Biochemist: A methionine on a target helix lies against three of the starting nanobody's side chains. The target is an N-acetylmuramoyl-L-alanine amidase from Pseudomonadota.

Its sequence is: SSVGIEIVNLGNSTGTWQPFTPGQIKMLIPLLRDIVQRNGVEPQNIVAHSDIAPQRKLDPGPLFPWHLLARQGLGRWYDEAVETAALAQLQTGPLPEASWFQQQLHRLGYDCPQDGQMTPATRRVIAAFQMHYRPSNYDGMPDAQTAAIMMAMK

The nanobody starts as: QVQLQESGGGSVQPGGSLTLSCAASGYTLSKHDTGWFRQAPGKENEGVAAIGPYSGSLTYADSVKGRFTISRDNAKDTVYLRMNSLKPEDTAIYYCASIGLDRRGGGIKIYWGQGTQVTVSS

Structure prediction before any mutation:
Amino acid sequence: SSVGIEIVNLGNSTGTWQPFTPGQIKMLIPLLRDIVQRNGVEPQNIVAHSDIAPQRKLDPGPLFPWHLLARQGLGRWYDEAVETAALAQLQTGPLPEASWFQQQLHRLGYDCPQDGQMTPATRRVIAAFQMHYRPSNYDGMPDAQTAAIMMAMK
Amino acid sequence: QVQLQESGGGSVQPGGSLTLSCAASGYTLSKHDTGWFRQAPGKENEGVAAIGPYSGSLTYADSVKGRFTISRDNAKDTVYLRMNSLKPEDTAIYYCASIGLDRRGGGIKIYWGQGTQVTVSS
């Protein structure tokens, strides 16, 4: 099963996301690898706390370096060539319906409403996906790039 | 509910020594990996040393090998960073962090302390 990463208690920090530096990540990667090995967790099953509890949790947030971790075999990532091709097609037509986004999120392991409506609950799940895979804009709104990334994930 | 607290920071002359301590409330450090990280003025935050749970594997940044020693006292549930042969470039805010899987079926959690200042100046 999946194991989420939760960032808790940044001292007296409040309300703002803290970036992780290359020097911090260099020390964290072997520690994370050791933790998953000791506990029998497949390394690709590391996810954000917000990926498993998107209605309640936002950690570790959009500045957590998921792409860097995935390059080290920790967590999942999308196929960038597939994403590029899908984006090109999606930019020439209408976006998929809300039900399509909901179905993709469910396929990818998110707890998402399946009612065919772009409600606040569905947008929170999209925002969680965006914080993980497209952190440059995680407003929870469906867009062509978000759809392309979903298409590019197995 | 979980809080990590660093202590032992201060000012020292080059060549001197300091020992930092990290203790926790609401959390058992000895069951988890603990690391020391630092941020020097104008520099990025970097990992310094880490110790695994219980018997503990040890990891050190190249810049501190031979000078710094991380250790733990399981009876006091405290992790220490003994810093010898301090240099001006060791001046930084030092943070304790604990990383581990929650026994109650939660995820991997990373807890950070508030930091303690170490200043090395002549």

How do they meet?

Structural biologist: Every structure and binding effect here is predicted, not measured. Numbering runs sequentially along each chain, without an antibody scheme. That methionine, target M27, touches binder F37, A50 and T59. Further along the helix, target R38 forms a salt bridge with binder D33. The binder's CDR3 pairs its backbone with target G4, E6 and V8, along a strand and the following loop.

Biochemist: With that design as the template, does the A50L+I110V+Y111V variant still hold onto the target as well?

Structural biologist: No, it is predicted to hold on far less well. In the template, CDR2's A50 meets target M27 and L31, while CDR3's I110 and Y111 meet target I7 and V8. The variant cannot be placed reliably. Leucine may crowd the helix, or the valines may cover too little, but I can't separate those possibilities.

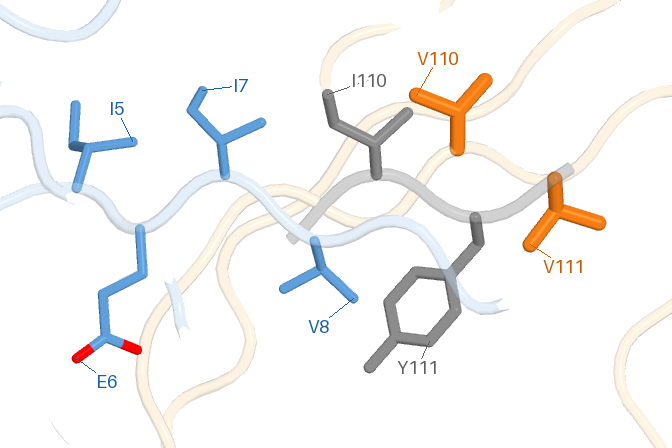
Binder I110V+Y111V, with old side chains gray and new ones orange, beside target I5, E6, I7 and V8 in blue. Here and below, any dashes link polar atoms that lie close in one sampled model; the description keeps to bonds found in a majority of the models.

Biochemist: Does K109N+I110D+Y111W undermine what the template already does well?

Structural biologist: Yes, it severely undermines predicted binding, leaving no dependable pose. Asparagine cannot keep binder K109's salt bridge to target E6, and aspartate puts a charge where binder I110 meets the hydrophobic target I7. Either could hurt, as could the larger ring beside target V8.

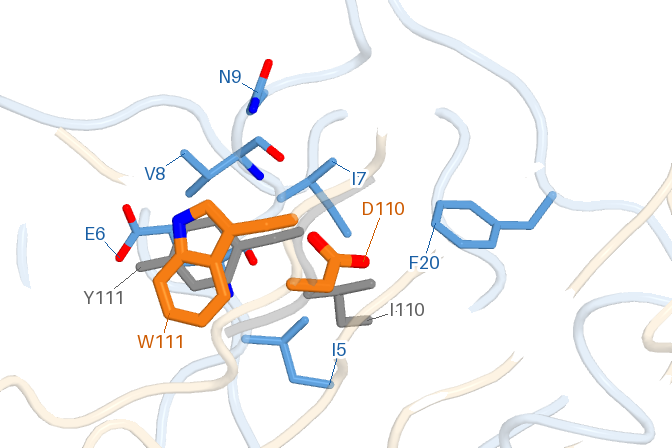
Binder I110D+Y111W, overlaid on the template's pose, near target E6, I7, V8 and F20.

Biochemist: Suppose someone swaps in D33E+I108A+Y111L. Is that an upgrade?

Structural biologist: No, a large predicted downgrade, with no trustworthy placement. Binder I108 lies against target V3, L32 and I35, between strand and helix, and alanine would presumably leave that space underfilled. The binder residues facing target R38 and V8 change too, so the cause stays open.

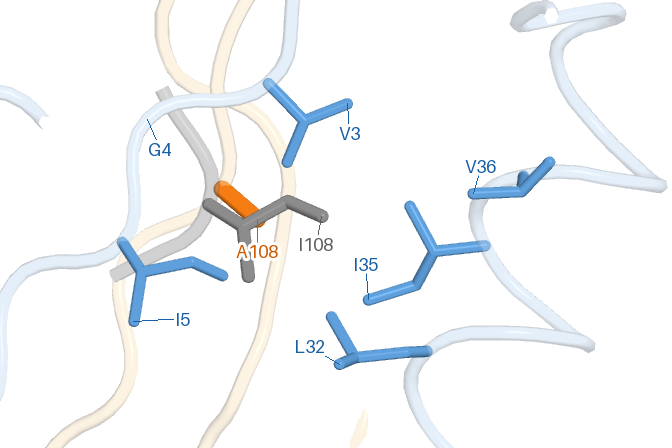
Binder I108A with target V3, L32, I35 and V36.

Biochemist: What is the expected outcome of I99T+I110M+Y111F relative to the template?

Structural biologist: Likely impaired, so the starting design stays. In CDR3, I99 rests against target L28 and I35, whereas the smaller, more polar threonine only grazes target L31 and I35. Binder M110 keeps the backbone bonds and adds target L28, and binder F111 still meets target V8. That makes threonine the likeliest cause.

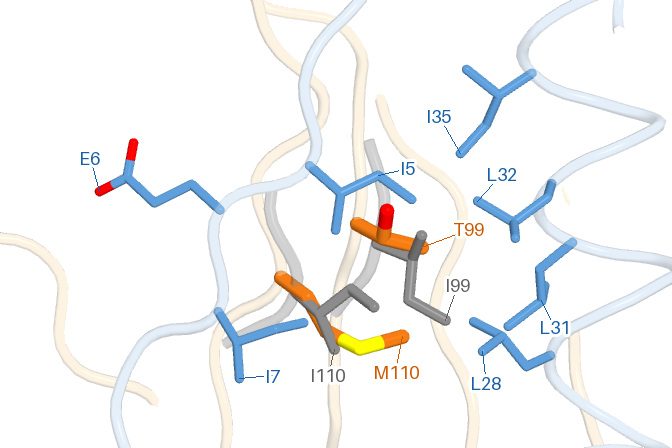
Binder I99T+I110M with target I7, L28, L31 and I35.

Biochemist: Would D33P+G52L make the binder better?

Structural biologist: Probably, yes: predicted binding improves, and this becomes the template. In CDR1, proline keeps the contact with target L31 and gives up the salt bridge to target R38, but removes a negative charge beside target D34. In CDR2, leucine reaches target L31 and D34, where glycine has no steady contact. Less repulsion and more covered surface may both contribute.

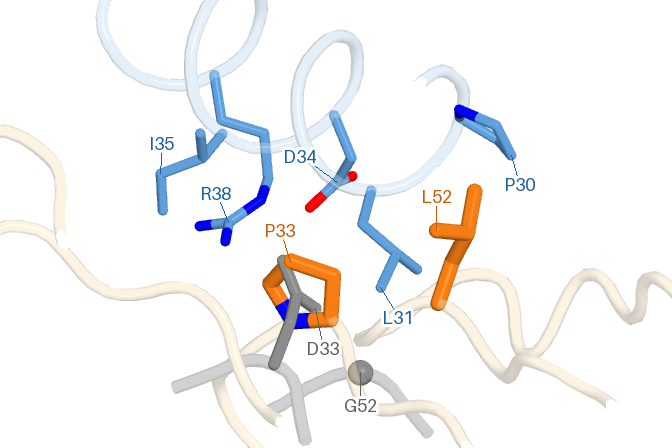
Binder D33P+G52L with target L31, D34 and R38.

Biochemist: Does the G100D+G105H+I110K variant hold on as well as this new template?

Structural biologist: No, its expected hold is far weaker, and its position is uncertain. The two binder glycines only brush target I35 and E6, while binder I110 contacts target I7 and L28. Two new charges would thus sit near hydrophobic surface, plausibly a costly place to shed water.

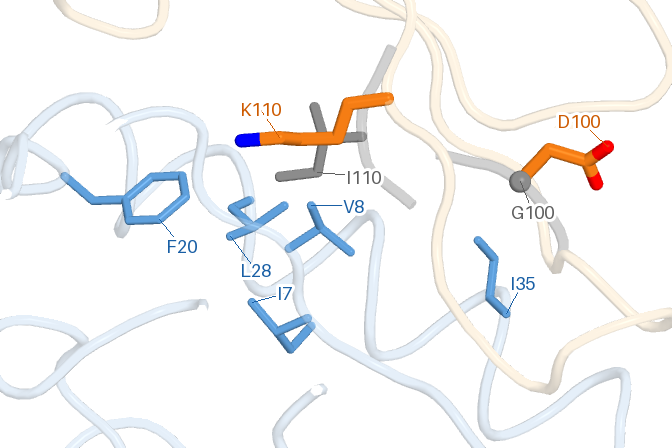
Binder G100D+I110K with target I7, F20, L28 and I35.

Biochemist: Does A50L+I108F undermine the template?

Structural biologist: Yes, predicted binding falls sharply, and no credible arrangement emerges. Binder A50 already meets target M27 and L31, and binder I108 fits against target V3, I5 and I35. Both replacements stay hydrophobic but add bulk, so I suspect crowding at one or both sites.

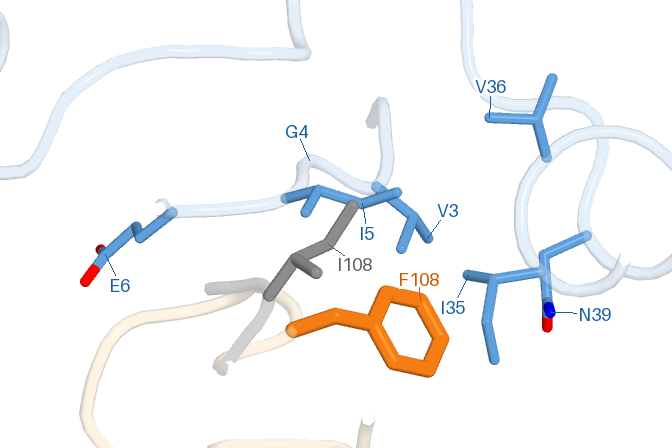
Binder I108F with target V3, I5, I35 and V36.

Biochemist: Suppose the next round brings S55T+G100S+G106R. An upgrade?

Structural biologist: No, more of a wash in the predictions, so the template stands. Binder position 55 still has no steady contact, and position 100 still skims target I35. Binder R106 makes a backbone bond to target G4, which the glycine only grazes, but binder W112 loses its bond to target V8. Gains and losses may cancel.

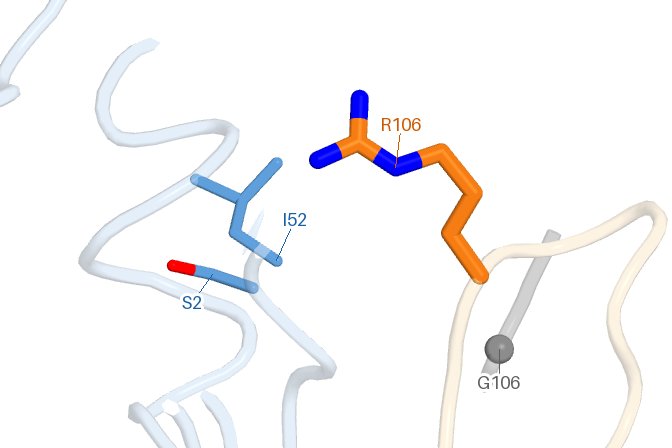
Binder G106R, with the template overlaid on the new pose, near target S2 and I52.

Biochemist: What do you expect from P53V+I99L+G107I?

Structural biologist: Likely improved binding, and all three are carried forward. Binder L99 keeps isoleucine's contacts with target L31, L32 and I35 and adds I7 and L28, suggesting that leucine's branching suits this hollow. Binder I107 lies against target G4 and H49, where glycine offers little. Binder V53 bonds to target D34 through its backbone, plausibly because valine has the amide hydrogen that proline lacks. No replacement can take sole credit.

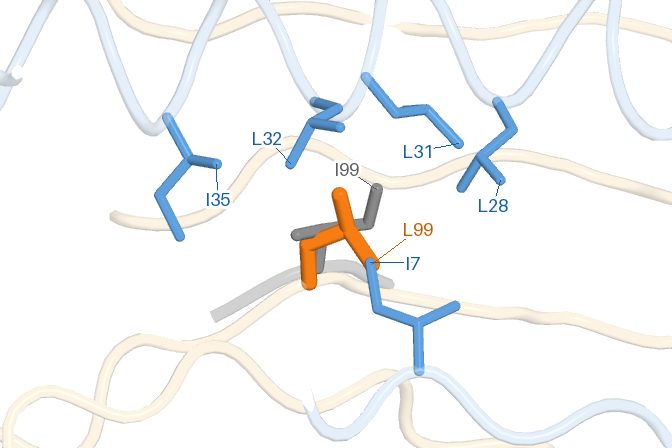
Binder I99L with target I7, L28, L31, L32 and I35.

Biochemist: Would T59K+L101I make the binder better?

Structural biologist: Probably not; predicted binding looks unchanged, and neither is kept. In CDR2, lysine trades threonine's contact with target M27 for P30. In CDR3, isoleucine adds target V3 and I35 to leucine's contact with N39. Touching more residues brings no clear net benefit here.

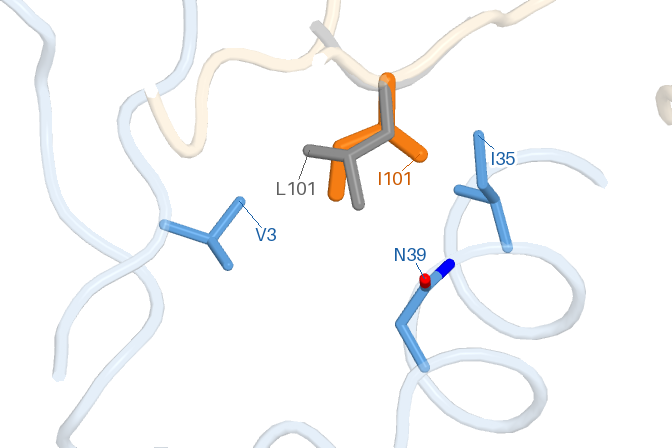
Binder L101I with target V3, I35 and N39.

Biochemist: Does the L101Y+G106R+I110M variant still hold on as well as before?

Structural biologist: Yes, and it is predicted to hold even better, so it becomes the template. Binder Y101 keeps target N39, reaches V3 and I35, and hydrogen-bonds to the I35 backbone, which leucine's side chain cannot do. The flexible binder M110 keeps target I7 and extends to F20. Binder R106 retains the backbone bond to target G4 that glycine makes by now. The contacts point to tyrosine and methionine, though neither is tried alone.

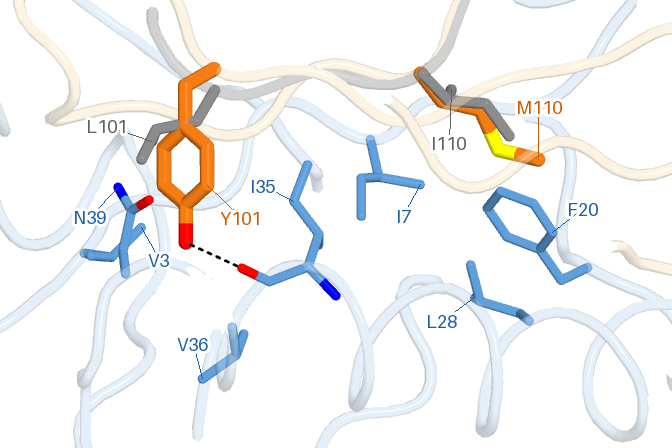
Binder L101Y+I110M with target V3, I7, F20, I35 and N39.

Biochemist: Does V53I+Y54L+I107F undermine what this template does well?

Structural biologist: No, it keeps pace in the predictions, without displacing it. Binder I53 adds target R38, and binder F107 adds target I52. Binder L54 preserves tyrosine's contacts with target D34, Q37 and R38, while binder S55 loses its backbone bond to D34. These positions seem to tolerate different hydrophobic shapes.

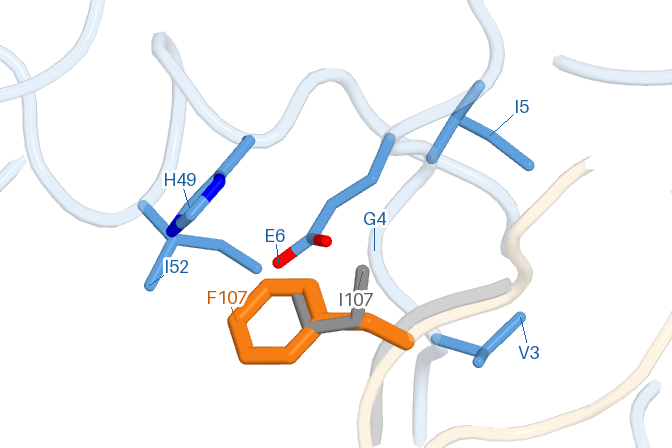
Binder I107F with target G4, E6, H49 and I52.

Biochemist: Suppose K31D+I108R goes in. Would that be an upgrade for binding?

Structural biologist: No, a steep computed downgrade. In CDR1, position 31 keeps its backbone bond to target R38. Binder R108 still pairs with the strand but loses isoleucine's contacts with target I5, I7 and L32, and binder Y101 lets go of target V3 and I35. I infer that a long, charged side chain disrupts this hydrophobic cluster even when the backbone bonds survive.

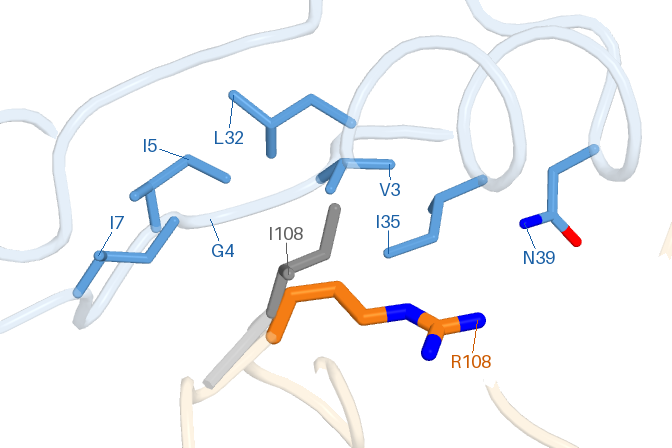
Binder I108R with target V3, I5, I7, L32 and I35.

Biochemist: How is V53L+S55N expected to compare with the template?

Structural biologist: Likely comparable, so the template stays. Binder L53 keeps the backbone bond to target D34 and adds contact with R38. Binder N55 loses serine's backbone bond to D34, and binder Y54 slips off target Q37. The exchange appears roughly even.

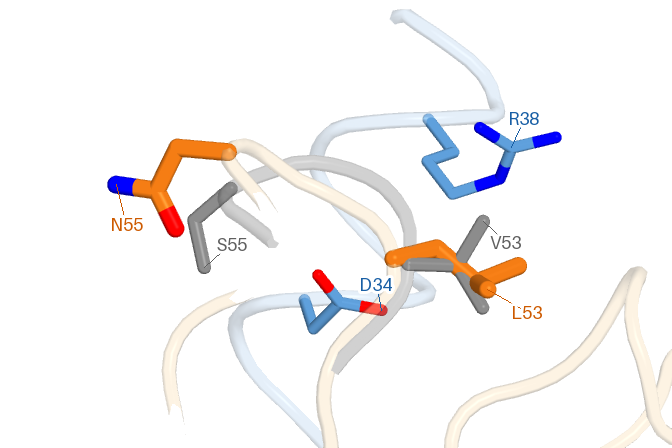
Binder V53L+S55N with target D34 and R38.

Biochemist: Would Y101A+G105S+K109Y improve the binder?

Structural biologist: Probably not; modelled binding looks far worse. Binder A101 still touches target I35 but loses tyrosine's hydrogen bond and its reach to target V3 and N39. Binder Y109 lies against target E6 and V8 without lysine's salt bridge, and binder position 105 loses a faint touch on N39. The missing ring and missing charge are both plausible causes.

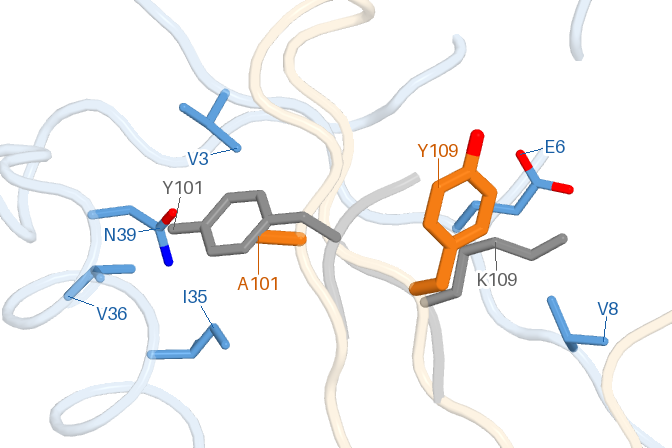
Binder Y101A+K109Y with target V3, E6, V8, I35 and N39.

Biochemist: Does the Y54L+G100Y+K109I variant hold on as well as the template?

Structural biologist: No, it is predicted to hold on less well. Binder I109 touches target E6 but cannot form the salt bridge. Binder L54 loses target Q37, and binder Y100, despite its size, only brushes target I35, as glycine does. Binder Y101 also loses its hydrogen bond. Since Y54L is tolerated in another round, I suspect the other two replacements more.

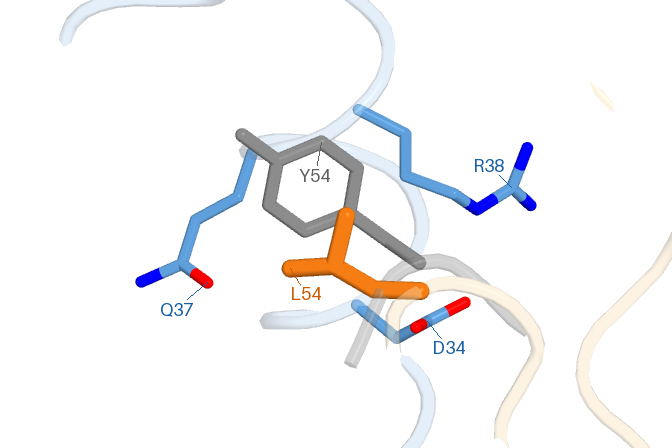
Binder Y54L with target D34, Q37 and R38.

Biochemist: Which design comes out best overall?

Structural biologist: The template carrying D33P+G52L+P53V+I99L+L101Y+G106R+G107I+I110M. It is predicted to bind far better than the start, with a confidently modelled interface.

Its sequence is: QVQLQESGGGSVQPGGSLTLSCAASGYTLSKHPTGWFRQAPGKENEGVAAILVYSGSLTYADSVKGRFTISRDNAKDTVYLRMNSLKPEDTAIYYCASLGYDRRGRIIKMYWGQGTQVTVSS

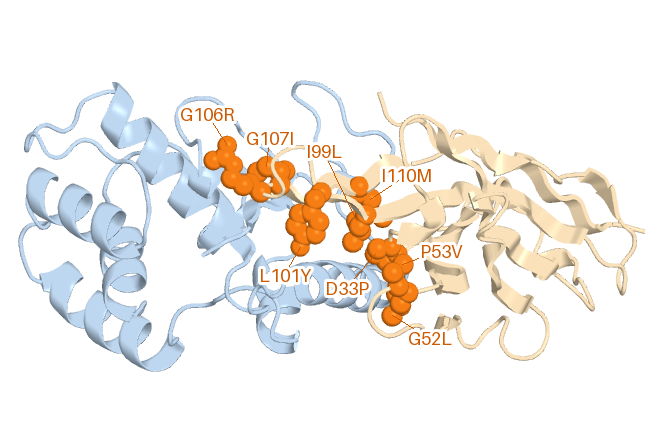
The whole final complex, with the target pale blue, the binder pale orange and side chains that differ from the start as orange spheres.

Biochemist: So what does this target want from a binder?

Structural biologist: The predictions favor a CDR3 that pairs its backbone with target G4 and E6 and fills the hydrophobic space between strand and helix. Binder L99, I108 and M110 supply the nonpolar side chains, Y101 adds a ring that also hydrogen-bonds, and K109 offers a positive charge to target E6.

Along the helix, they favor uncharged residues such as binder P33 and L52 over target L31, with backbone groups at binder 53 and 54 free to bond to target D34. A small binder A50 and framework F37 cover target M27, while framework N45 and G47 bond near the helix's start. Binder positions 53, 54 and 107 allow some variety.

Because the replacements come in groups, the warnings are inferences. On the binder, avoid charge at 108 or 110, shrinking or enlarging I108, bulk at 50, a small polar residue at 99, trimming Y101 to alanine, and giving up the K109 salt bridge.